Design review of a minibinder against FlgN

The binder covers a largely helical surface of the flagella synthesis protein FlgN from Enterobacteriaceae. Leucines and methionines form a nonpolar stretch along this surface, and charged and polar side chains run beside it toward the target's C-terminus.

Target sequence: MTRLSEILDQMTAVLNDLKTVMDAEQQQLSVGQINGSQLQRITEEKSSLLATLDYLEQQRRLEQKRAAQRKR

Starting binder, 76 residues: MSEAEEQFEEDEKIFAEEYPDEKELLKVIRESRKEASPPVASSLFLAAAAIANQDLSSEEKEKSFREYFEILKKAE

Here is the predicted structure of the unmutated complex.
Amino acid sequence: MTRLSEILDQMTAVLNDLKTVMDAEQQQLSVGQINGSQLQRITEEKSSLLATLDYLEQQRRLEQKRAAQRKR
Amino acid sequence: MSEAEEQFEEDEKIFAEEYPDEKELLKVIRESRKEASPPVASSLFLAAAAIANQDLSSEEKEKSFREYFEILKKAE
Repeated sequence: MTRLSEILDQMTAVLNDLKTVMDAEQQQLSVGQINGSQLQRITEEKSSLLATLDYLEQQRRLEQKRAAQRKR
Repeated sequence: MSEAEEQFEEDEKIFAEEYPDEKELLKVIRESRKEASPPVASSLFLAAAAIANQDLSSEEKEKSFREYFEILKKAE
């Protein structure tokens, strides 16, 4: 119900997605599968997930600031 | 007190209020902070809160946190 709870749920999904992408990267490197297009796609997914995580952290900060102003 | 210490203290307070039973996870966070760069250290409570939201045993939560900590260090 809370906005913070929704932000945390989204962060959980992002962290799980990041783990999946990094596991896929390790699997490709381990098998010797050198495919430039797939490696580039994985790199782009990692960058997108990190940007999303940074965005969620900023949203958490704003929510914290808003709550503090209400209580003062 | 430095800005980083004030931010960590505030995040710790928020975590302890929302998850009063996660004392072991809080200990792991404090240990991890000593080894983390400042950007990674600021993200530890976000990862811990995400894990605390899950219906897991204390041991499973600790393992998940350490795994996320490694992910965050590698991504940075």

All structures and effects on binding described here come from computation, and none has been measured. Each variant is made from the best design so far, called the baseline, and compared with it.

At the start, the binder's third helix sets Leu46 against target Met11, Glu57 and Arg60, with Ala49 and Ala50 over target Leu8 and Thr12. Its fourth helix runs along target Leu15, Leu18, Lys19 and Met22. Its first helix pairs Asp11 with target Arg60 and rests Ile14 against target Gln64.

The first variant carries Gln7Arg, in the binder's first helix, where the glutamine makes no consistent contact with the target. Compared with the baseline, it shows no change in predicted affinity. The arginine lies near target Arg61, a like charge, and finds no partner that would favor it. The mutation is set aside.

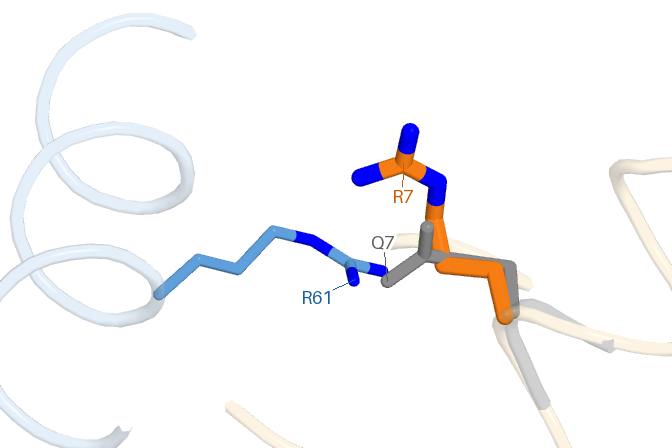
Gln7Arg near target Arg61, with the old binder laid onto the new pose, the old side chain in gray, the new one in orange and target residues in blue. The close-ups each come from a single predicted structure, whose polar contacts are dashed; the description keeps to bonds found in a majority of the models.

The next variant combines Gln54Tyr, Tyr68Met and Lys74Val. Gln54, in a binder loop, grazes target Thr12. In the fourth helix, Tyr68 lies against target Leu15 and hydrogen bonds to Asn16, while Lys74 leans on target Met22. With these mutations, the binder is predicted to bind less tightly. It cannot be placed reliably on the target, so there are no new contacts to interpret. Losing the aromatic ring over Leu15 could matter, but the three effects cannot be separated, and none of the mutations is kept.

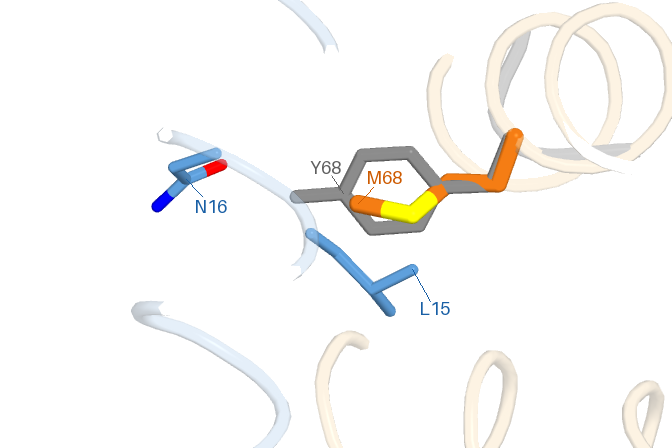
Tyr68Met beside target Leu15 and Asn16, with the variant laid onto the earlier design's pose.

Ala50Glu changes a third-helix residue that sits against target Thr12. Modelled with the target, this variant seems a weaker binder, and its position is again uncertain. A likely reason is that a longer, charged side chain fits poorly where a methyl group meets a mostly nonpolar surface. Ala50 stays.

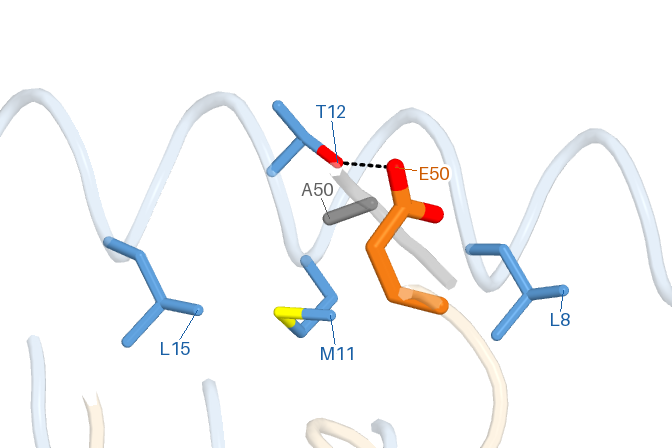
Ala50Glu with target Leu8, Met11, Thr12 and Leu15.

Gln7Arg returns together with Ser42Lys and Lys74Arg. In the baseline, Gln7 has no lasting contact, Ser42 in the third helix brushes target Glu57, and Lys74 rests on target Met22. Predicted binding is better than that of the baseline, and all three mutations are carried forward. Arg7 now forms a salt bridge with target Glu57 and lies against Arg61, while Lys42 still only brushes Glu57. Arg74 keeps the Met22 contact, hydrogen bonds to that residue's backbone and pairs with target Asp23. Elsewhere, binder Glu10 gains salt bridges to target Arg61 and Lys65, and binder Ala75 reaches target Leu18. Better charge pairing may explain the gain, but no single mutation can be credited.

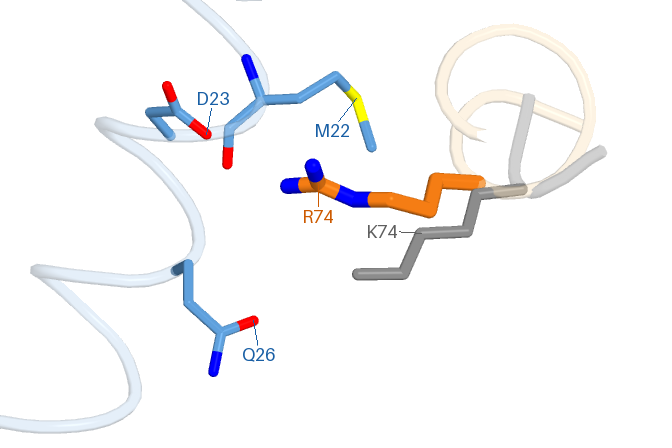
Lys74Arg with target Met22, Asp23 and Gln26.

Arg74Lys reverses one of those mutations, removing the arginine that engages target Met22 and Asp23. Computed affinity is essentially unchanged from the baseline. The lysine loses the salt bridge and backbone hydrogen bond and only skims Met22. Those arginine contacts therefore seem dispensable, and they are unlikely to account for the previous gain by themselves. The baseline retains Arg74.

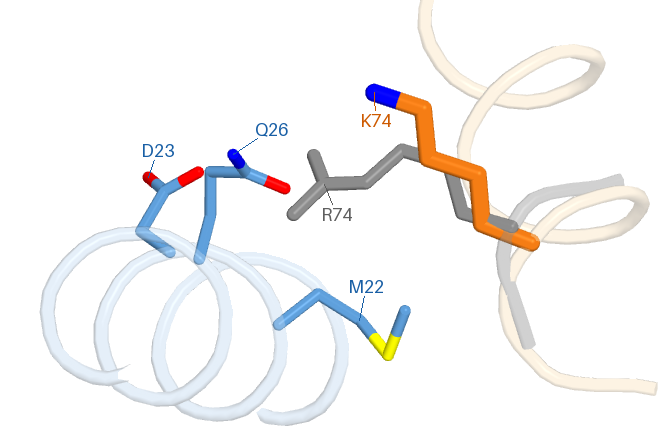
Arg74Lys with target Met22, Asp23 and Gln26.

Tyr68Phe removes the hydroxyl from the binder ring that covers target Leu15 and hydrogen bonds to Asn16. In the model, the binder holds the target just as tightly. Phenylalanine keeps the Leu15 contact without the hydrogen bond, which suggests that the ring is the useful part of this side chain. Tyr68 remains.

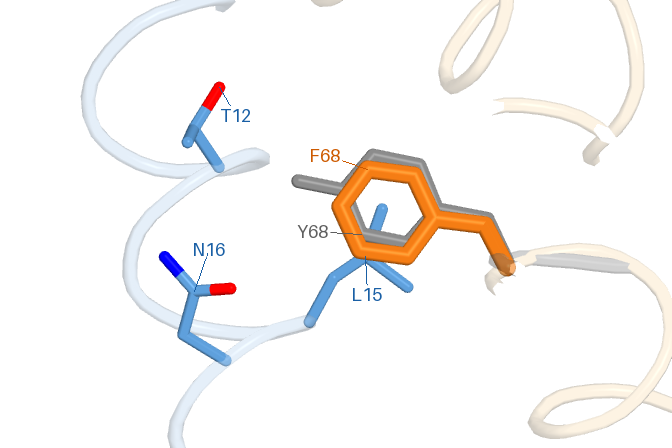
Tyr68Phe with target Thr12, Leu15 and Asn16.

Lys13Arg alters a first-helix residue with no regular partner on the target. The modelled variant seems no different as a binder. Arginine finds no partner either, and exchanging one positive charge for another outside the interface would be expected to do little. It is not adopted.

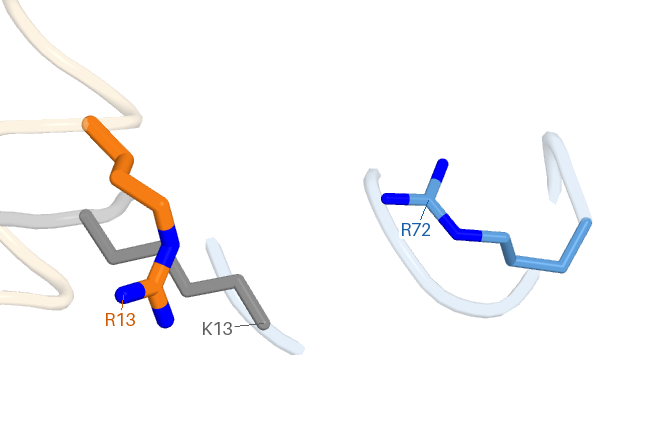
Lys13Arg with target Arg72.

Glu76Gln neutralizes the side chain of the binder's last residue, which has no stable contact with the target. Predicted binding improves on the baseline, and the mutation is kept. The glutamine makes only a glancing contact with target Leu50, while binder Ile71 loses its contact with target Leu18 and binder Ala75 loses its own with Leu50. These contacts do not explain the gain, though a neutral side chain may be easier to accommodate near a leucine.

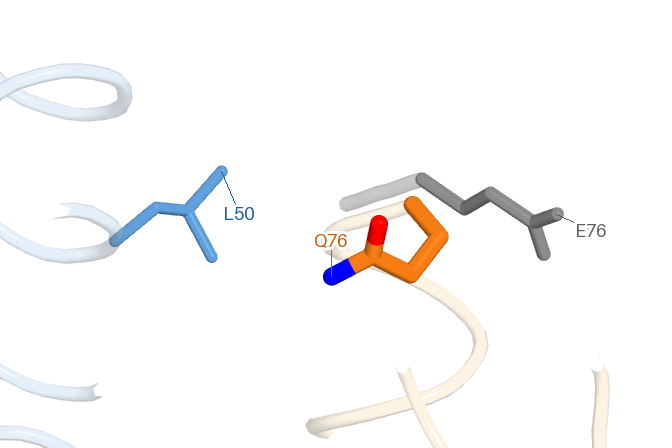
Glu76Gln with target Leu50.

Ser43Leu replaces a small polar residue in the third helix that only just reaches target Leu53. Relative to the baseline, the variant shows a large gain in predicted affinity, and it becomes the new baseline. Leu43 sits firmly against target Leu53 and Glu57. The fourth helix also makes more contact, with binder Tyr68 reaching target Met11 and binder Ile71 meeting target Leu15 and Leu18. The leucine probably fills space that serine left open, burying nonpolar surface and helping the neighboring helix settle.

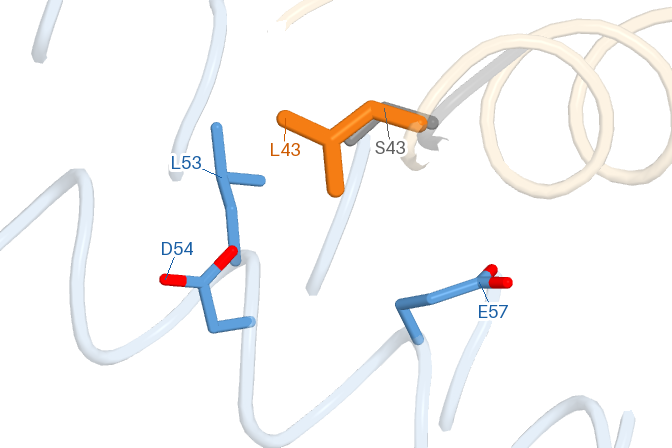
Ser43Leu with target Leu53, Asp54 and Glu57.

Ile14Asn puts a polar side chain where the binder's first helix rests against target Gln64 and Lys65. With this mutation, the binder is expected to bind less tightly. Asparagine keeps only a faint contact with Gln64. The salt bridges from binder Glu10 to target Lys65 and from binder Glu18 to target Lys71 disappear, as does the contact of binder Tyr68 with target Met11. Long polar side chains have nonpolar stems, and isoleucine probably uses these to steady the helix. Ile14 is retained.

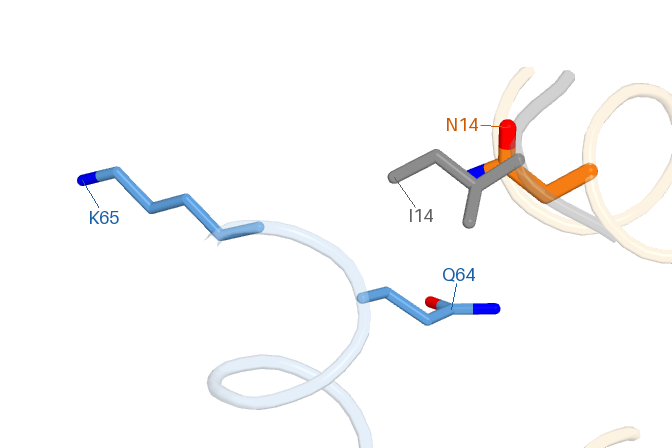
Ile14Asn with target Gln64 and Lys65.

Asn53Glu changes a third-helix residue that lies against target Leu8. In complex with the target, this variant is modelled as a stronger binder, and it is carried forward. Glutamate keeps the Leu8 contact, and a hydrogen bond appears elsewhere, between binder Tyr19 and target Gln64. The new charge forms no salt bridge, so the cause is unclear. One possibility is that glutamate, which favors helices more than asparagine does, stabilizes this part of the binder.

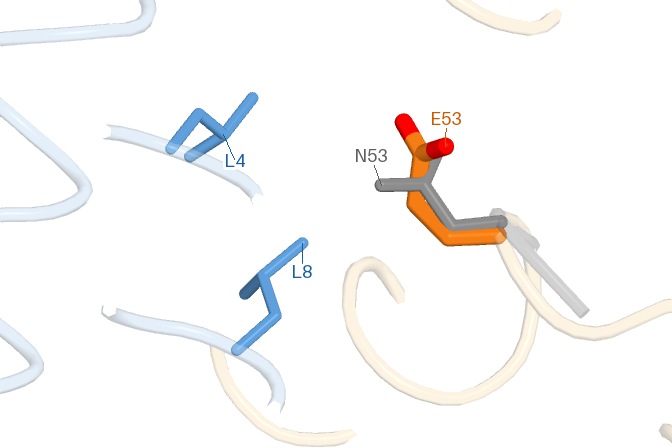
Asn53Glu with target Leu4 and Leu8.

Glu17Asn, Glu18Tyr and Arg74Lys come next as a group. The two first-helix glutamates pair with target Arg72 and Lys71, respectively, while Arg74 touches target Met22, pairs with Asp23 and hydrogen bonds to Gln26. Predicted binding is on par with the baseline. All three salt bridges are lost. Asn17 lightly touches target Ala68 and Lys71, Tyr18 lies against target Leu4, Gln64 and Ala67, and Lys74 keeps only Met22. In the third helix, binder Leu46 gains target Leu53 as binder Leu43 loses target Glu57. New packing may offset the lost charge pairs, or those pairs may contribute little. The baseline stands.

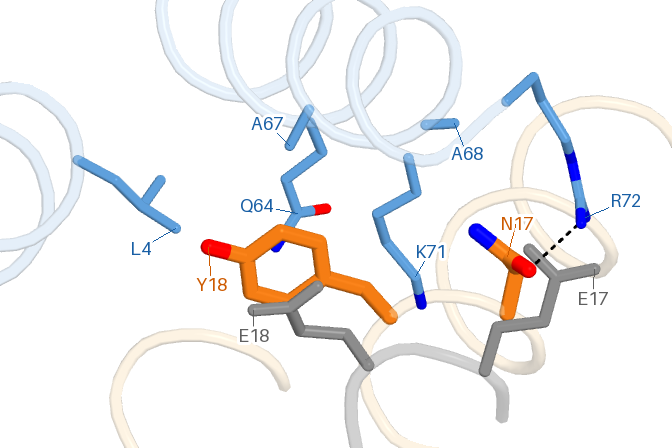
Glu18Tyr and Glu17Asn with target Leu4, Gln64, Ala67, Ala68, Lys71 and Arg72.

Glu18Lys, on its own, reverses the charge of the binder residue paired with target Lys71. Against the baseline, it brings no real change in computed affinity. The lysine lies against target Leu4 instead, and the hydrogen bond from binder Tyr19 to target Gln64 is lost. Neither that bond nor the salt bridge appears essential. Glu18 stays.

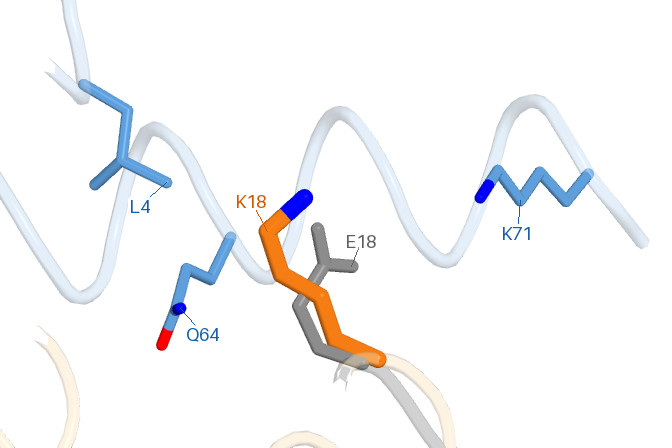
Glu18Lys with target Leu4, Gln64 and Lys71.

Ile14Pro revisits the binder isoleucine that rests on target Gln64 and Lys65. With proline here, the binder is predicted to hold the target less tightly. Pro14 still meets Gln64 but no longer reaches Lys65. Binder Glu10 loses its salt bridge to target Lys65, binder Asp11 stops resting against target Arg61, and binder Tyr19 loses its hydrogen bond. As with asparagine, reduced nonpolar contact is a plausible cause, and proline may also distort the helix. The mutation is dropped.

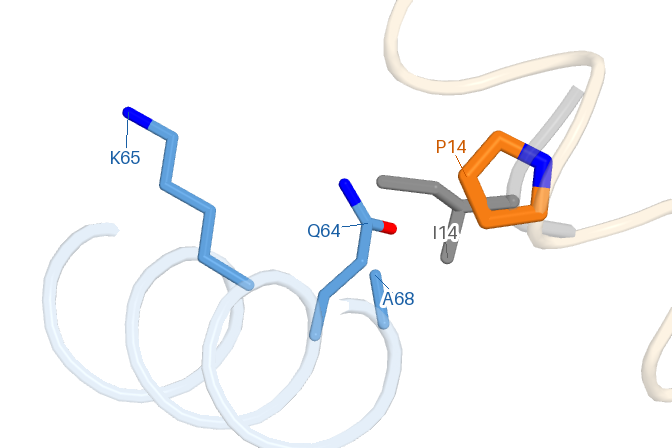
Ile14Pro with target Gln64, Lys65 and Ala68.

Ile71Met exchanges a branched side chain for a longer, flexible one where the binder's fourth helix meets target Leu15, Leu18 and Lys19. The modelled variant seems a much weaker binder. Methionine keeps all three contacts and even adds target Met22. However, binder Tyr68 loses target Met11, binder Leu72 loses target Leu15, and the Tyr19 hydrogen bond goes. The longer side chain may prop the helix away from the surface and spoil its neighbors' fit. Ile71 is kept.

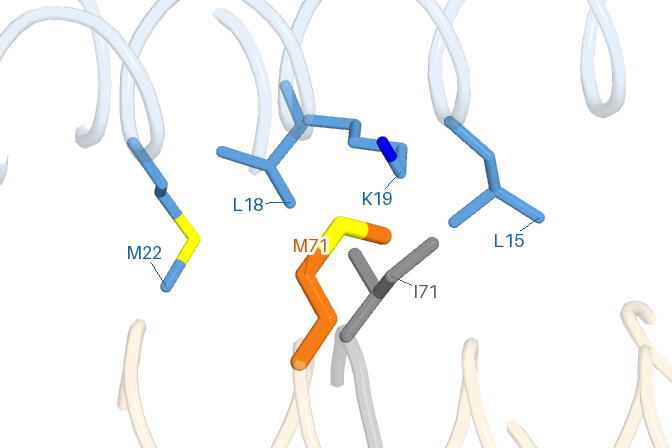
Ile71Met with target Leu15, Leu18, Lys19 and Met22.

Ala49Ile enlarges a third-helix residue that sits against target Leu8. Predicted binding is worse than that of the baseline. Isoleucine keeps Leu8 and also reaches target Arg60 and Gln64, but the binder loses the packing of Asp11 against target Arg61, the contact of Ile14 with target Lys65, and the hydrogen bond from Tyr19 to target Gln64. The added bulk probably crowds the place where the first helix meets the target. Ala49 remains.

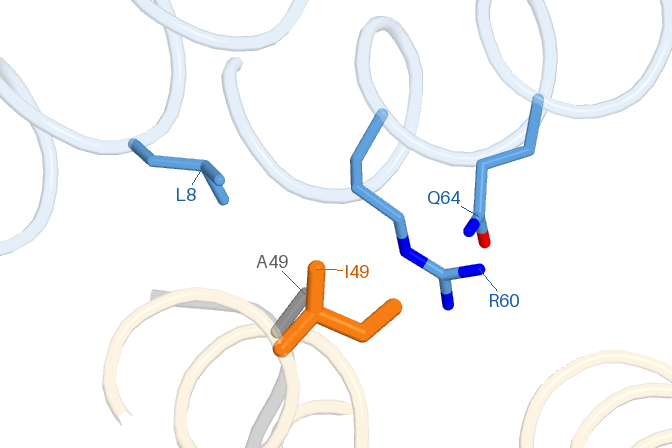
Ala49Ile with target Leu8, Arg60 and Gln64.

The best design overall carries Gln7Arg, Ser42Lys, Ser43Leu, Asn53Glu, Lys74Arg and Glu76Gln. It is predicted to bind far better than the starting binder, and its interface is modelled with confidence.

Final binder: MSEAEERFEEDEKIFAEEYPDEKELLKVIRESRKEASPPVAKLLFLAAAAIAEQDLSSEEKEKSFREYFEILKRAQ

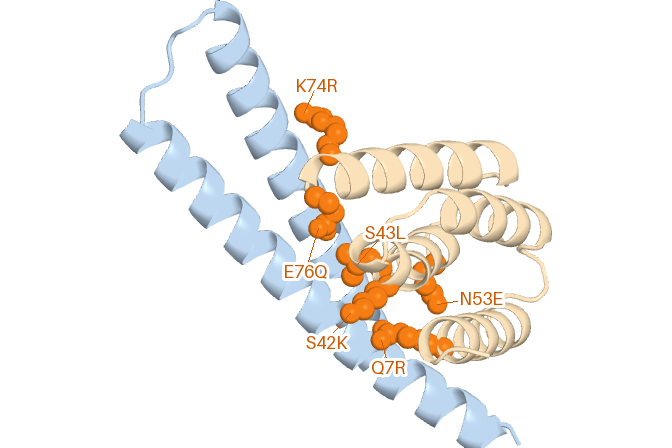
The whole final complex, with the target in pale blue, the binder in pale orange and side chains that differ from the start as orange spheres.

Against FlgN, the predictions favor closely fitted nonpolar contacts from the binder's third and fourth helices. Leucine at binder position 43, against target Leu53 and Glu57, gives the largest predicted gain. Beside it, Leu46 spans target Met11, Leu56, Glu57 and Arg60, although it is never varied. The patch around target Leu15 and Leu18 suits isoleucine at binder position 71 and an aromatic ring at 68, either tyrosine or phenylalanine. Alanine is favored at binder positions 49 and 50, over target Leu8, and isoleucine at 14, against target Gln64 and Lys65.

Around this core, the predictions favor glutamate at binder position 53 and glutamine at 76, for uncertain reasons. Binder Glu10 and Asp11 complement the basic stretch of target Arg60, Arg61 and Lys65, but are not tested directly. The salt bridges from binder positions 17, 18 and 74 appear replaceable. The changes to avoid, by the same predictions, are methionine at 71, added bulk at 49, glutamate at 50, and asparagine or proline at 14. A side chain that touches more of the target can still weaken predicted binding when its neighbors lose their contacts.